# Changing a minibinder against an ESAT-6-like protein

Our target is an ESAT-6-like protein from Actinomycetaceae.

Target sequence: MSMFQVDSTQVAGASAAVSTSGSRLRAEVASMMTQLTALNSGWQGSAQLSFTECITQWQAVQTQVEEALDSISTRLMAASRTYEEAEAQAQSLFAR

Starting minibinder: EHEEEEEEEEEEEEEEEEEKKLRKNLKKAFERYFELIIPLYYEMEELRRYSISRGLRRDKDEASELFKKSKKLVKKILKI

In silico complex, binder last:
Amino acid sequence: MSMFQVDSTQVAGASAAVSTSGSRLRAEVASMMTQLTALNSGWQGSAQLSFTECITQWQAVQTQVEEALDSISTRLMAASRTYEEAEAQAQSLFAR
Amino acid sequence: EHEEEEEEEEEEEEEEEEEKKLRKNLKKAFERYFELIIPLYYEMEELRRYSISRGLRRDKDEASELFKKSKKLVKKILKI
């Protein structure tokens, strides 16, 4: 039985999962922007202006999501190293 | 003149059908988008187990708020 409830491997796995999810989301958003642009080009007048404003805001939110996910992934990897160090220290104490 | 009126009606019907198709495709695209984002939201909630720093906690809360903003914007887009 591990002396820790969460080990460094679990934290590194969480970092990789967040990074993978972020990459999938980024690819889908790019595909959706192509479709949104196509729909927008088929409209005129105030509907086109309203649609353009909303998709611009939505795209900006997606950029912020990507940035937040990158930061989370980076922090999780750093935490994984901290858990790894704590595990090594605990193991050294018990080996004596 | 009669032929011109029929031709204009056919063009209007084709434009309406094309718009319906684009809207249907867009709705499906947002469904796929949320199929990705809903699991990601739950992954963010699971990160509470690893909240050992103020930075990680802040970023996690920000991501959750951004997911909520995205949902509101999609609802607006689909109503236009």

Every structure and binding outcome here is a computer prediction, not a measurement.

## 1. L36P/L66I

We begin with L36P/L66I, a much poorer predicted binder than the start. Originally, binder L36 rests against target R24, L25 and E28, and binder L66 against target V61, Q64 and V65. The new design has no reliable placement, so we cannot compare contacts. Proline may well disrupt the binder's first helix. The start remains the running best.

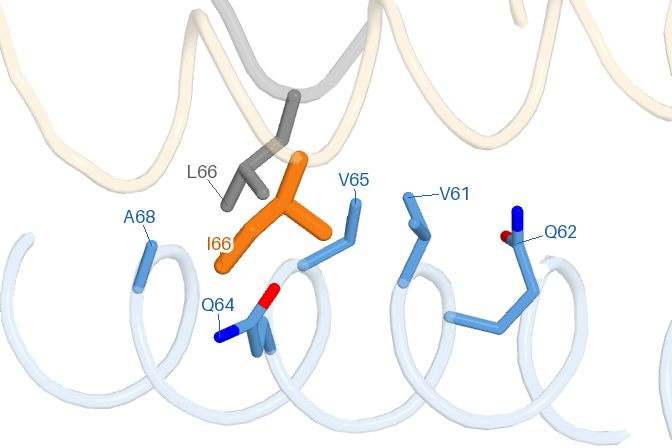
L66I, overlaid on the earlier pose near target V61, Q64 and V65, with the old side chain gray, the new one orange and target residues blue. Throughout, dashed lines are the polar contacts of just the one model drawn; some don't hold up in repeat predictions, and the text doesn't count them.

## 2. L36F/L56M/D59N/K69P

L36F/L56M/D59N/K69P also gives a poorer predicted binder. Phenylalanine at 36 no longer reaches target E28, and methionine at 56 leaves target I72, R75 and L76. Neutral asparagine at 59 replaces a salt bridge to target R75 with a hydrogen bond. Proline at 69 still meets target V61, but may strain the second helix.

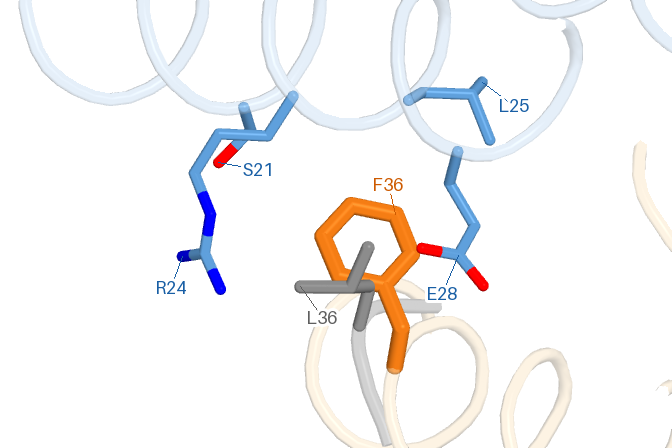
L36F beside target R24, L25 and E28.

## 3. A29S/R49T/F67N/K76L

With A29S/R49T/F67N/K76L, we get a much poorer predicted binder. Serine at 29 gains a hydrogen bond to target Q35, and leucine at 76 stays against target C54. But polar asparagine at 67 gives up the contact with target V65, and threonine at 49 loses a faint one with target V6. The binder shifts, and its Y50 leaves target V6 and V11. Lost hydrophobic contact probably outweighs the new bond.

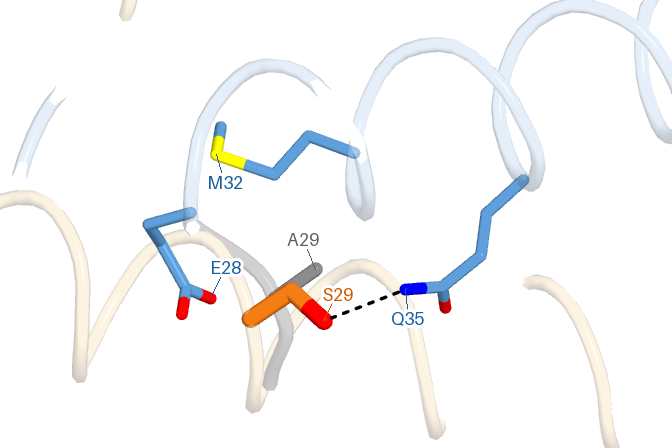
A29S near target E28, M32 and Q35.

## 4. Y50L/I80F

Y50L/I80F is about as good a predicted binder as the start. Tyrosine at 50 spans target V6, V11 and A14, whereas leucine reaches only V6. At the binder's tip, phenylalanine at 80 keeps target W43, S50 and F51 but loses C54. The changes may each matter little, or they may cancel. We keep the start.

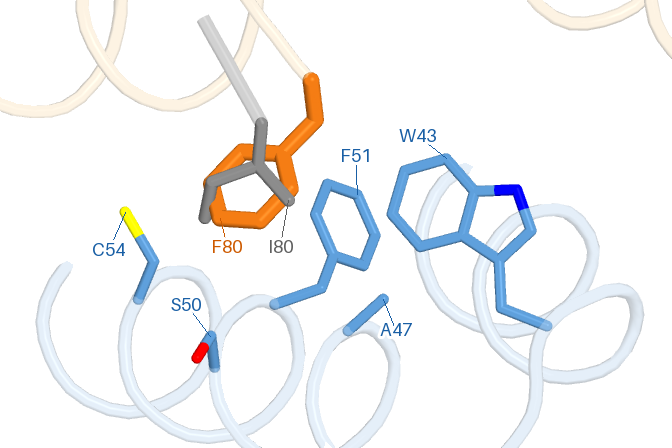
I80F among target W43, S50, F51 and C54.

## 5. E19M/G55E

Next comes E19M/G55E, a better predicted binder. Methionine at 19 gives up a hydrogen bond to target W43 but lies against both G42 and W43, a reasonable setting for a flexible, nonpolar chain. In the second helix, glycine at 55 only grazes target R75, while glutamate rests against it. Opposite charges and a stronger preference for helix could both help. We carry both changes forward as the running best.

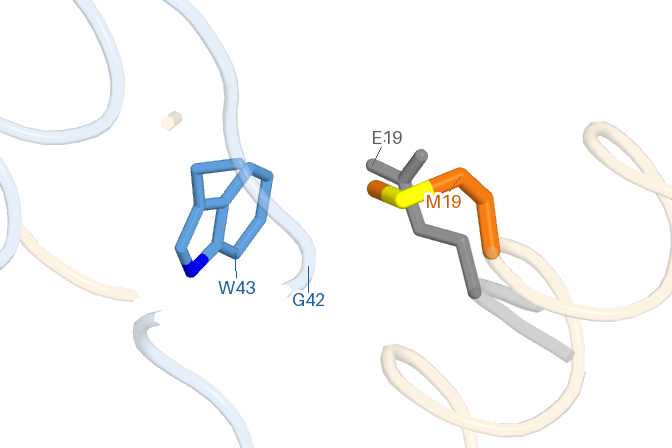
E19M next to target G42 and W43.

## 6. R23A/R32S/L36S/V74A

R23A/R32S/L36S/V74A is a much poorer predicted binder than our new running best. Every change shortens a side chain. The alanines at 23 and 74 lose target W43 and W58, respectively. Serine at 32 reduces the salt bridge with target E28 to a hydrogen bond, and serine at 36 retains only target R24. The likely cost is a less filled interface.

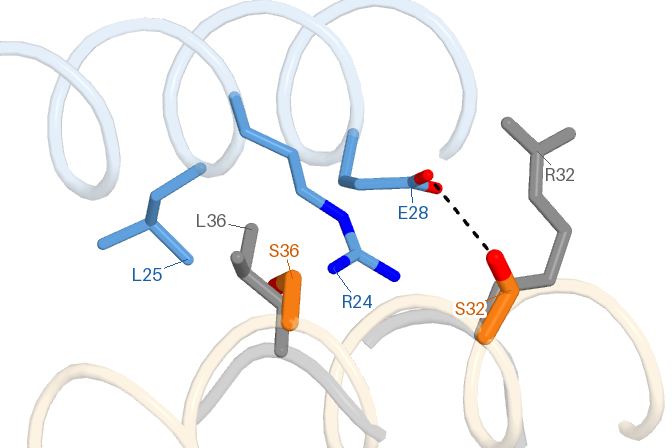
L36S and R32S facing target R24, L25 and E28.

## 7. L36E/I37T/L73V/I77V

L36E/I37T/L73V/I77V, too, yields a much poorer predicted binder. Glutamate at 36 puts a negative charge beside target E28, and threonine at 37 loosens contact with target L25. Valine at 73 keeps target Q57 and W58, but valine at 77 falls short of target I55 and W58. Repulsion and thinner packing are both plausible causes.

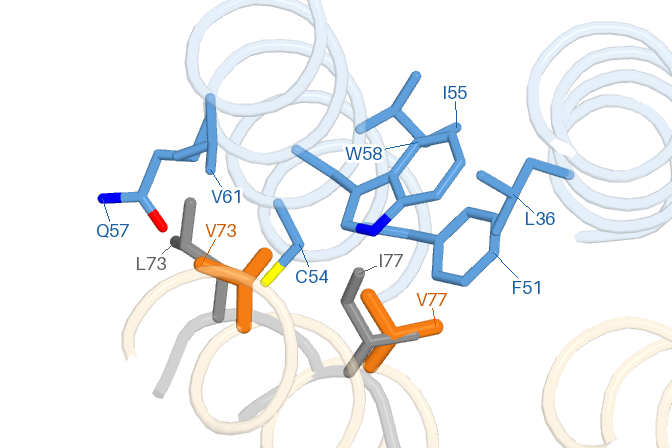
I77V and L73V near target F51, C54, I55, Q57 and W58.

## 8. L36I/L40E/L56V/L66G

From L36I/L40E/L56V/L66G we get a poorer predicted binder. Glutamate at 40 adds a hydrogen bond to target S21, but brings charge near hydrophobic target V18 and L69. Isoleucine at 36 keeps only target R24, and valine at 56 loses target L76. Glycine at 66 hardly meets target V61, Q64 and V65, where leucine sits closely.

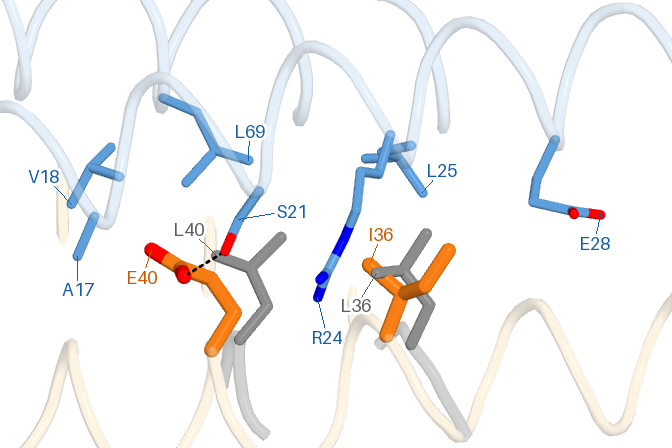
L36I and L40E along target V18, S21, R24, L25 and L69.

## 9. R23K/L36R/S70G/V74A

The design with R23K/L36R/S70G/V74A is a poorer predicted binder. Arginine at 36 forms a salt bridge with target E28 but abandons R24 and L25. Glycine at 70 removes hydrogen bonds to target W58 and Q62, while positions 23 and 74 keep much the same contacts. So a new salt bridge does not guarantee a gain.

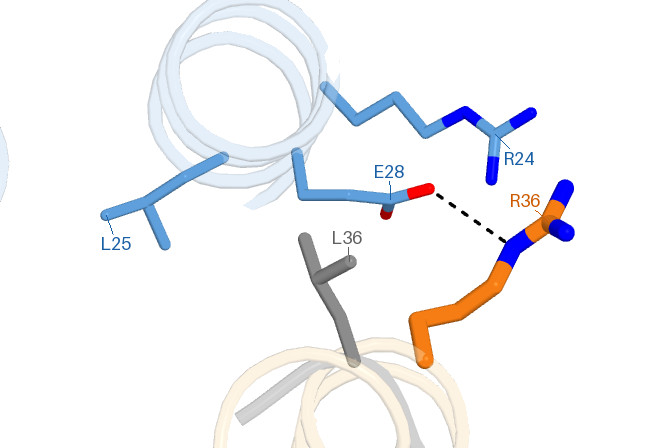
L36R opposite target R24, L25 and E28.

## 10. Y33E/Y50F/L56I/I77V

Y33E/Y50F/L56I/I77V makes a much poorer predicted binder. Glutamate at 33 preserves the hydrogen bond to target Q62, but loses L25 and sets a charge against M32 and W58, probably a poor substitute for a ring. Phenylalanine at 50 loses target V6 and V11, isoleucine at 56 loses target I72, and valine at 77 again misses target I55 and W58.

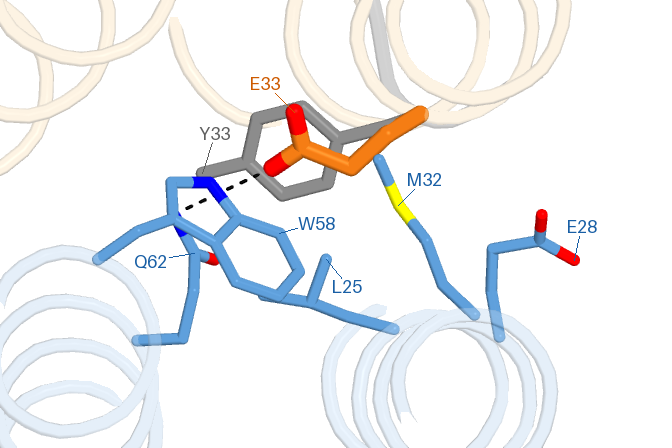
Y33E among target L25, M32, W58 and Q62.

## 11. A29S/Y50L

Pairing A29S/Y50L produces a poorer predicted binder. Serine at 29 trades nonpolar contact with target M32 for a hydrogen bond to Q35. Leucine at 50 again holds only target V6. Remember that design 4 contains Y50L and holds level, so we cannot simply blame the leucine. The serine or the different background may matter.

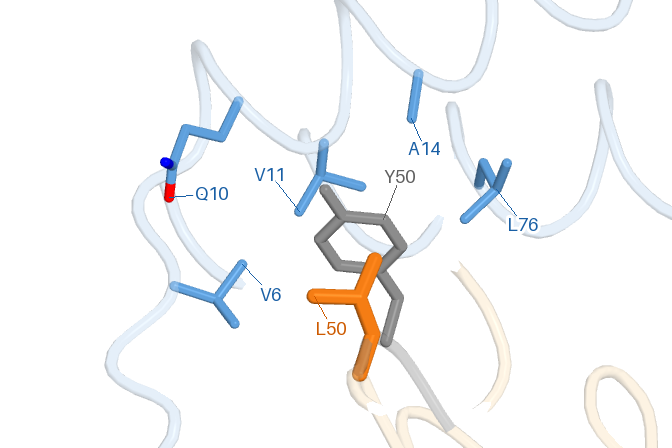
Y50L near target V6, V11 and A14.

## 12. R23K/L36R/Y50I/K76E

R23K/L36R/Y50I/K76E is likewise a poorer predicted binder. This time, arginine at 36 sits near the like charge of target R24, with no salt bridge to E28. Oppositely charged target residues flank this position, which may explain why leucine suits it. Lysine at 23 retains target W43, but isoleucine at 50 only brushes target V11, and glutamate at 76 scarcely reaches target C54.

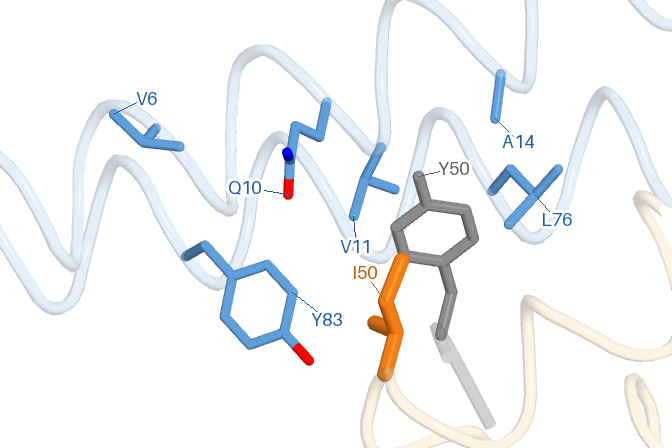
Y50I near target V6, V11 and A14.

## 13. R23L/F30Y/L47V/Y50M

With R23L/F30Y/L47V/Y50M, the result is a poorer predicted binder. Methionine at 50 covers tyrosine's target partners and adds Q10, so the trouble may lie elsewhere. Leucine at 23 loses target W43, and valine at 47 draws back from target L76. Tyrosine at 30 largely leaves target M32, L36 and W58, perhaps because its hydroxyl fits that nonpolar patch badly.

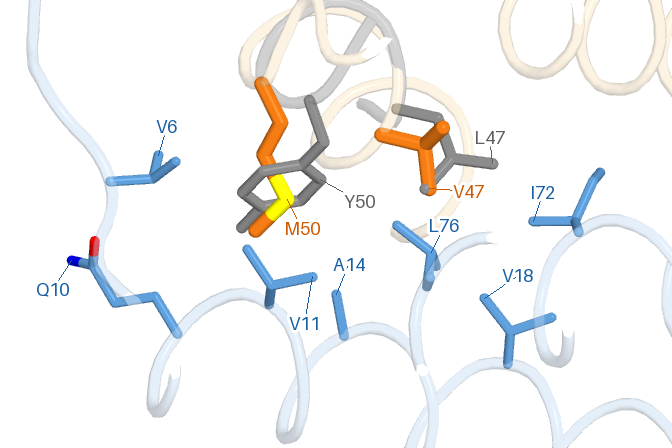
Y50M and L47V with target V6, Q10, V11, A14 and L76.

## 14. Y33S/E43L/L73Q/I77W

Y33S/E43L/L73Q/I77W is a much poorer predicted binder, and no dependable complex emerges. We can only reason from the old contacts. Serine at 33 removes a ring from target M32 and W58, and leucine at 43 cannot make glutamate's hydrogen bond to target S21. Glutamine at 73 adds polarity beside target W58, while tryptophan at 77 may crowd target F51 and C54.

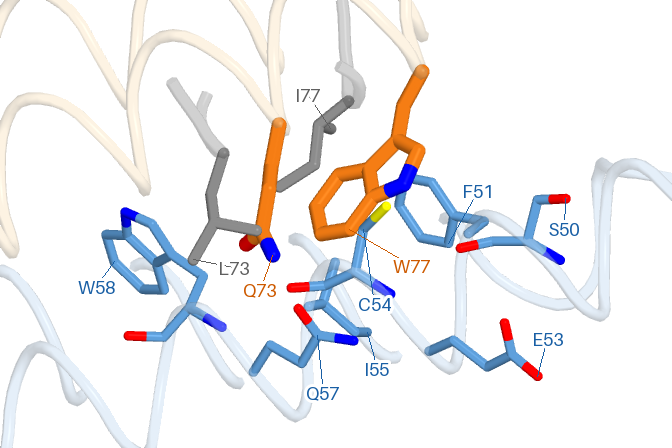
I77W and L73Q, overlaid on the earlier pose near target F51, C54, Q57 and W58.

## 15. F67L/S70G/I77L/I80F

F67L/S70G/I77L/I80F gives a better predicted binder. Leucine at 67 keeps target V65. Leucine at 77 holds target F51 and C54 and exchanges I55 and W58 for L36, while phenylalanine at 80 lies against target W43, S50 and F51. Glycine at 70 loses its hydrogen bonds to target W58 and Q62, but binder Y33 now bonds to both.

A better hydrophobic fit is plausible, though no change is tested alone, and S70G and I80F also appear in designs that do not improve. The whole set joins the running best.

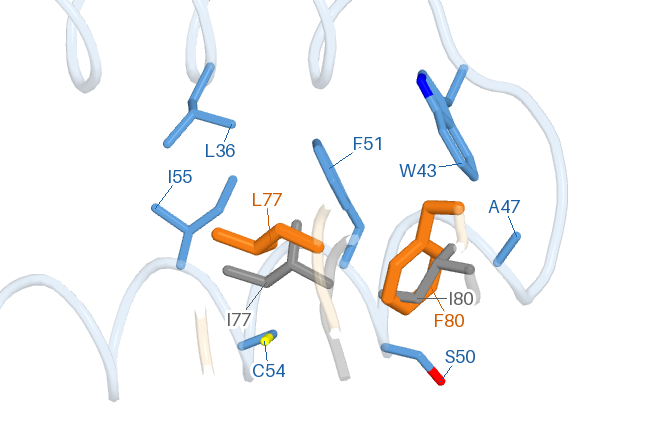
I77L and I80F among target L36, W43, S50, F51 and C54.

## 16. L40A/D59L

As a predicted binder, L40A/D59L is roughly level with the running best. Alanine at 40 loses target L69. Leucine at 59 gives up the hydrogen bond to target S71 and the salt bridge to R75, but lies against I72 and R75. Binder M44 also picks up target I72, so nonpolar contact may compensate. We leave these changes behind.

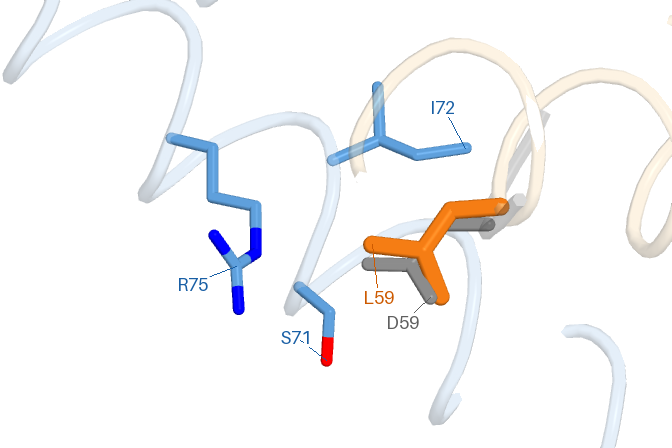
D59L beside target S71, I72 and R75.

## 17. Y33V/L56I/K60H/L73H

Y33V/L56I/K60H/L73H turns out a much poorer predicted binder. Valine at 33 retains only target L25, losing M32 and the hydrogen bonds to W58 and Q62, which looks like the largest cost. Isoleucine at 56 swaps target I72 for L76. Histidine at 73 gains a hydrogen bond to target Q57 but loses C54, and position 60 stays peripheral.

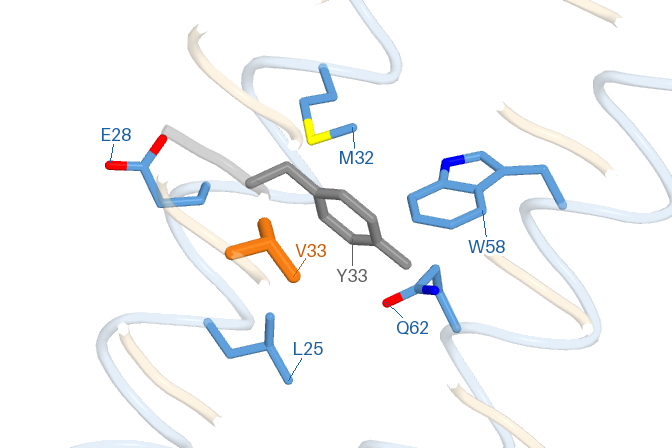
Y33V facing target L25, M32, W58 and Q62.

## 18. R32H/Y33W/L56I/F80L

R32H/Y33W/L56I/F80L is a poorer predicted binder. Tryptophan at 33 keeps tyrosine's packing partners but makes neither hydrogen bond, suggesting that bulk alone is not enough. Histidine at 32 loses the salt bridge to target E28, isoleucine at 56 again leaves target I72, and leucine at 80 loses target W43.

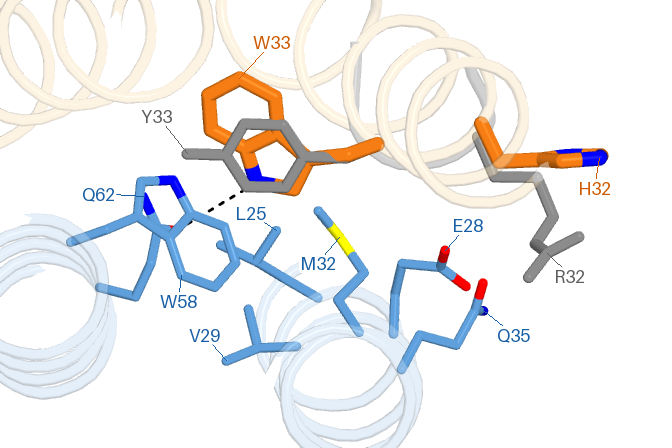
Y33W and R32H near target L25, E28, M32, W58 and Q62.

## What this target wants

The best overall is design 15, carrying E19M/G55E/F67L/S70G/I77L/I80F. It is a better predicted binder than the start, and its interface is modelled with confidence.

Final sequence: EHEEEEEEEEEEEEEEEEMKKLRKNLKKAFERYFELIIPLYYEMEELRRYSISRELRRDKDEASELLKKGKKLVKKLLKF

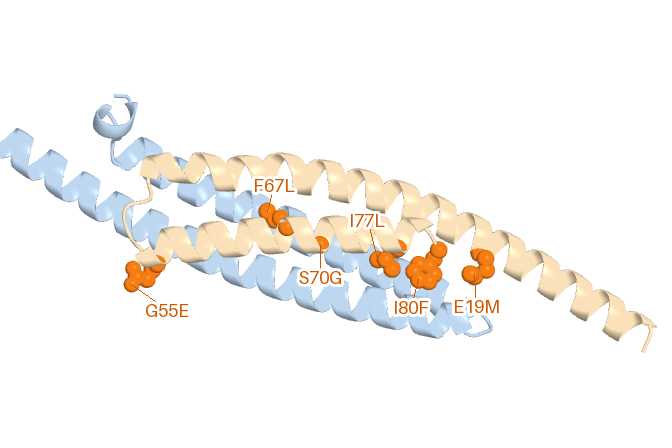
The final complex, with the target pale blue, the binder pale orange and the changed side chains as orange spheres.

Because the changes come in groups, our lessons about single positions are inferences. The predictions favor a long, mostly hydrophobic face. At its center, binder Y33 offers a ring to target L25, M32 and W58 and a hydroxyl to W58 and Q62, with binder F30 alongside. Leucine is preferred at binder 36, 56, 66 and 73, where every replacement belongs to a poorer predicted binder.

Around target W43 and F51, the predictions favor nonpolar binder M19, L77 and F80. At the other end, binder L47 meets target L76 and Y50 covers target V6, V11 and A14, though that tyrosine may be replaceable. Complementary charges suit the edges: binder R32 by target E28, and binder E55 by target R75. Binder 40 and 59 appear more tolerant.

The predictions argue against proline within the helices, charge at binder 36, smaller side chains at binder 33, 66 or 77, and giving up hydrophobic contact for an isolated hydrogen bond.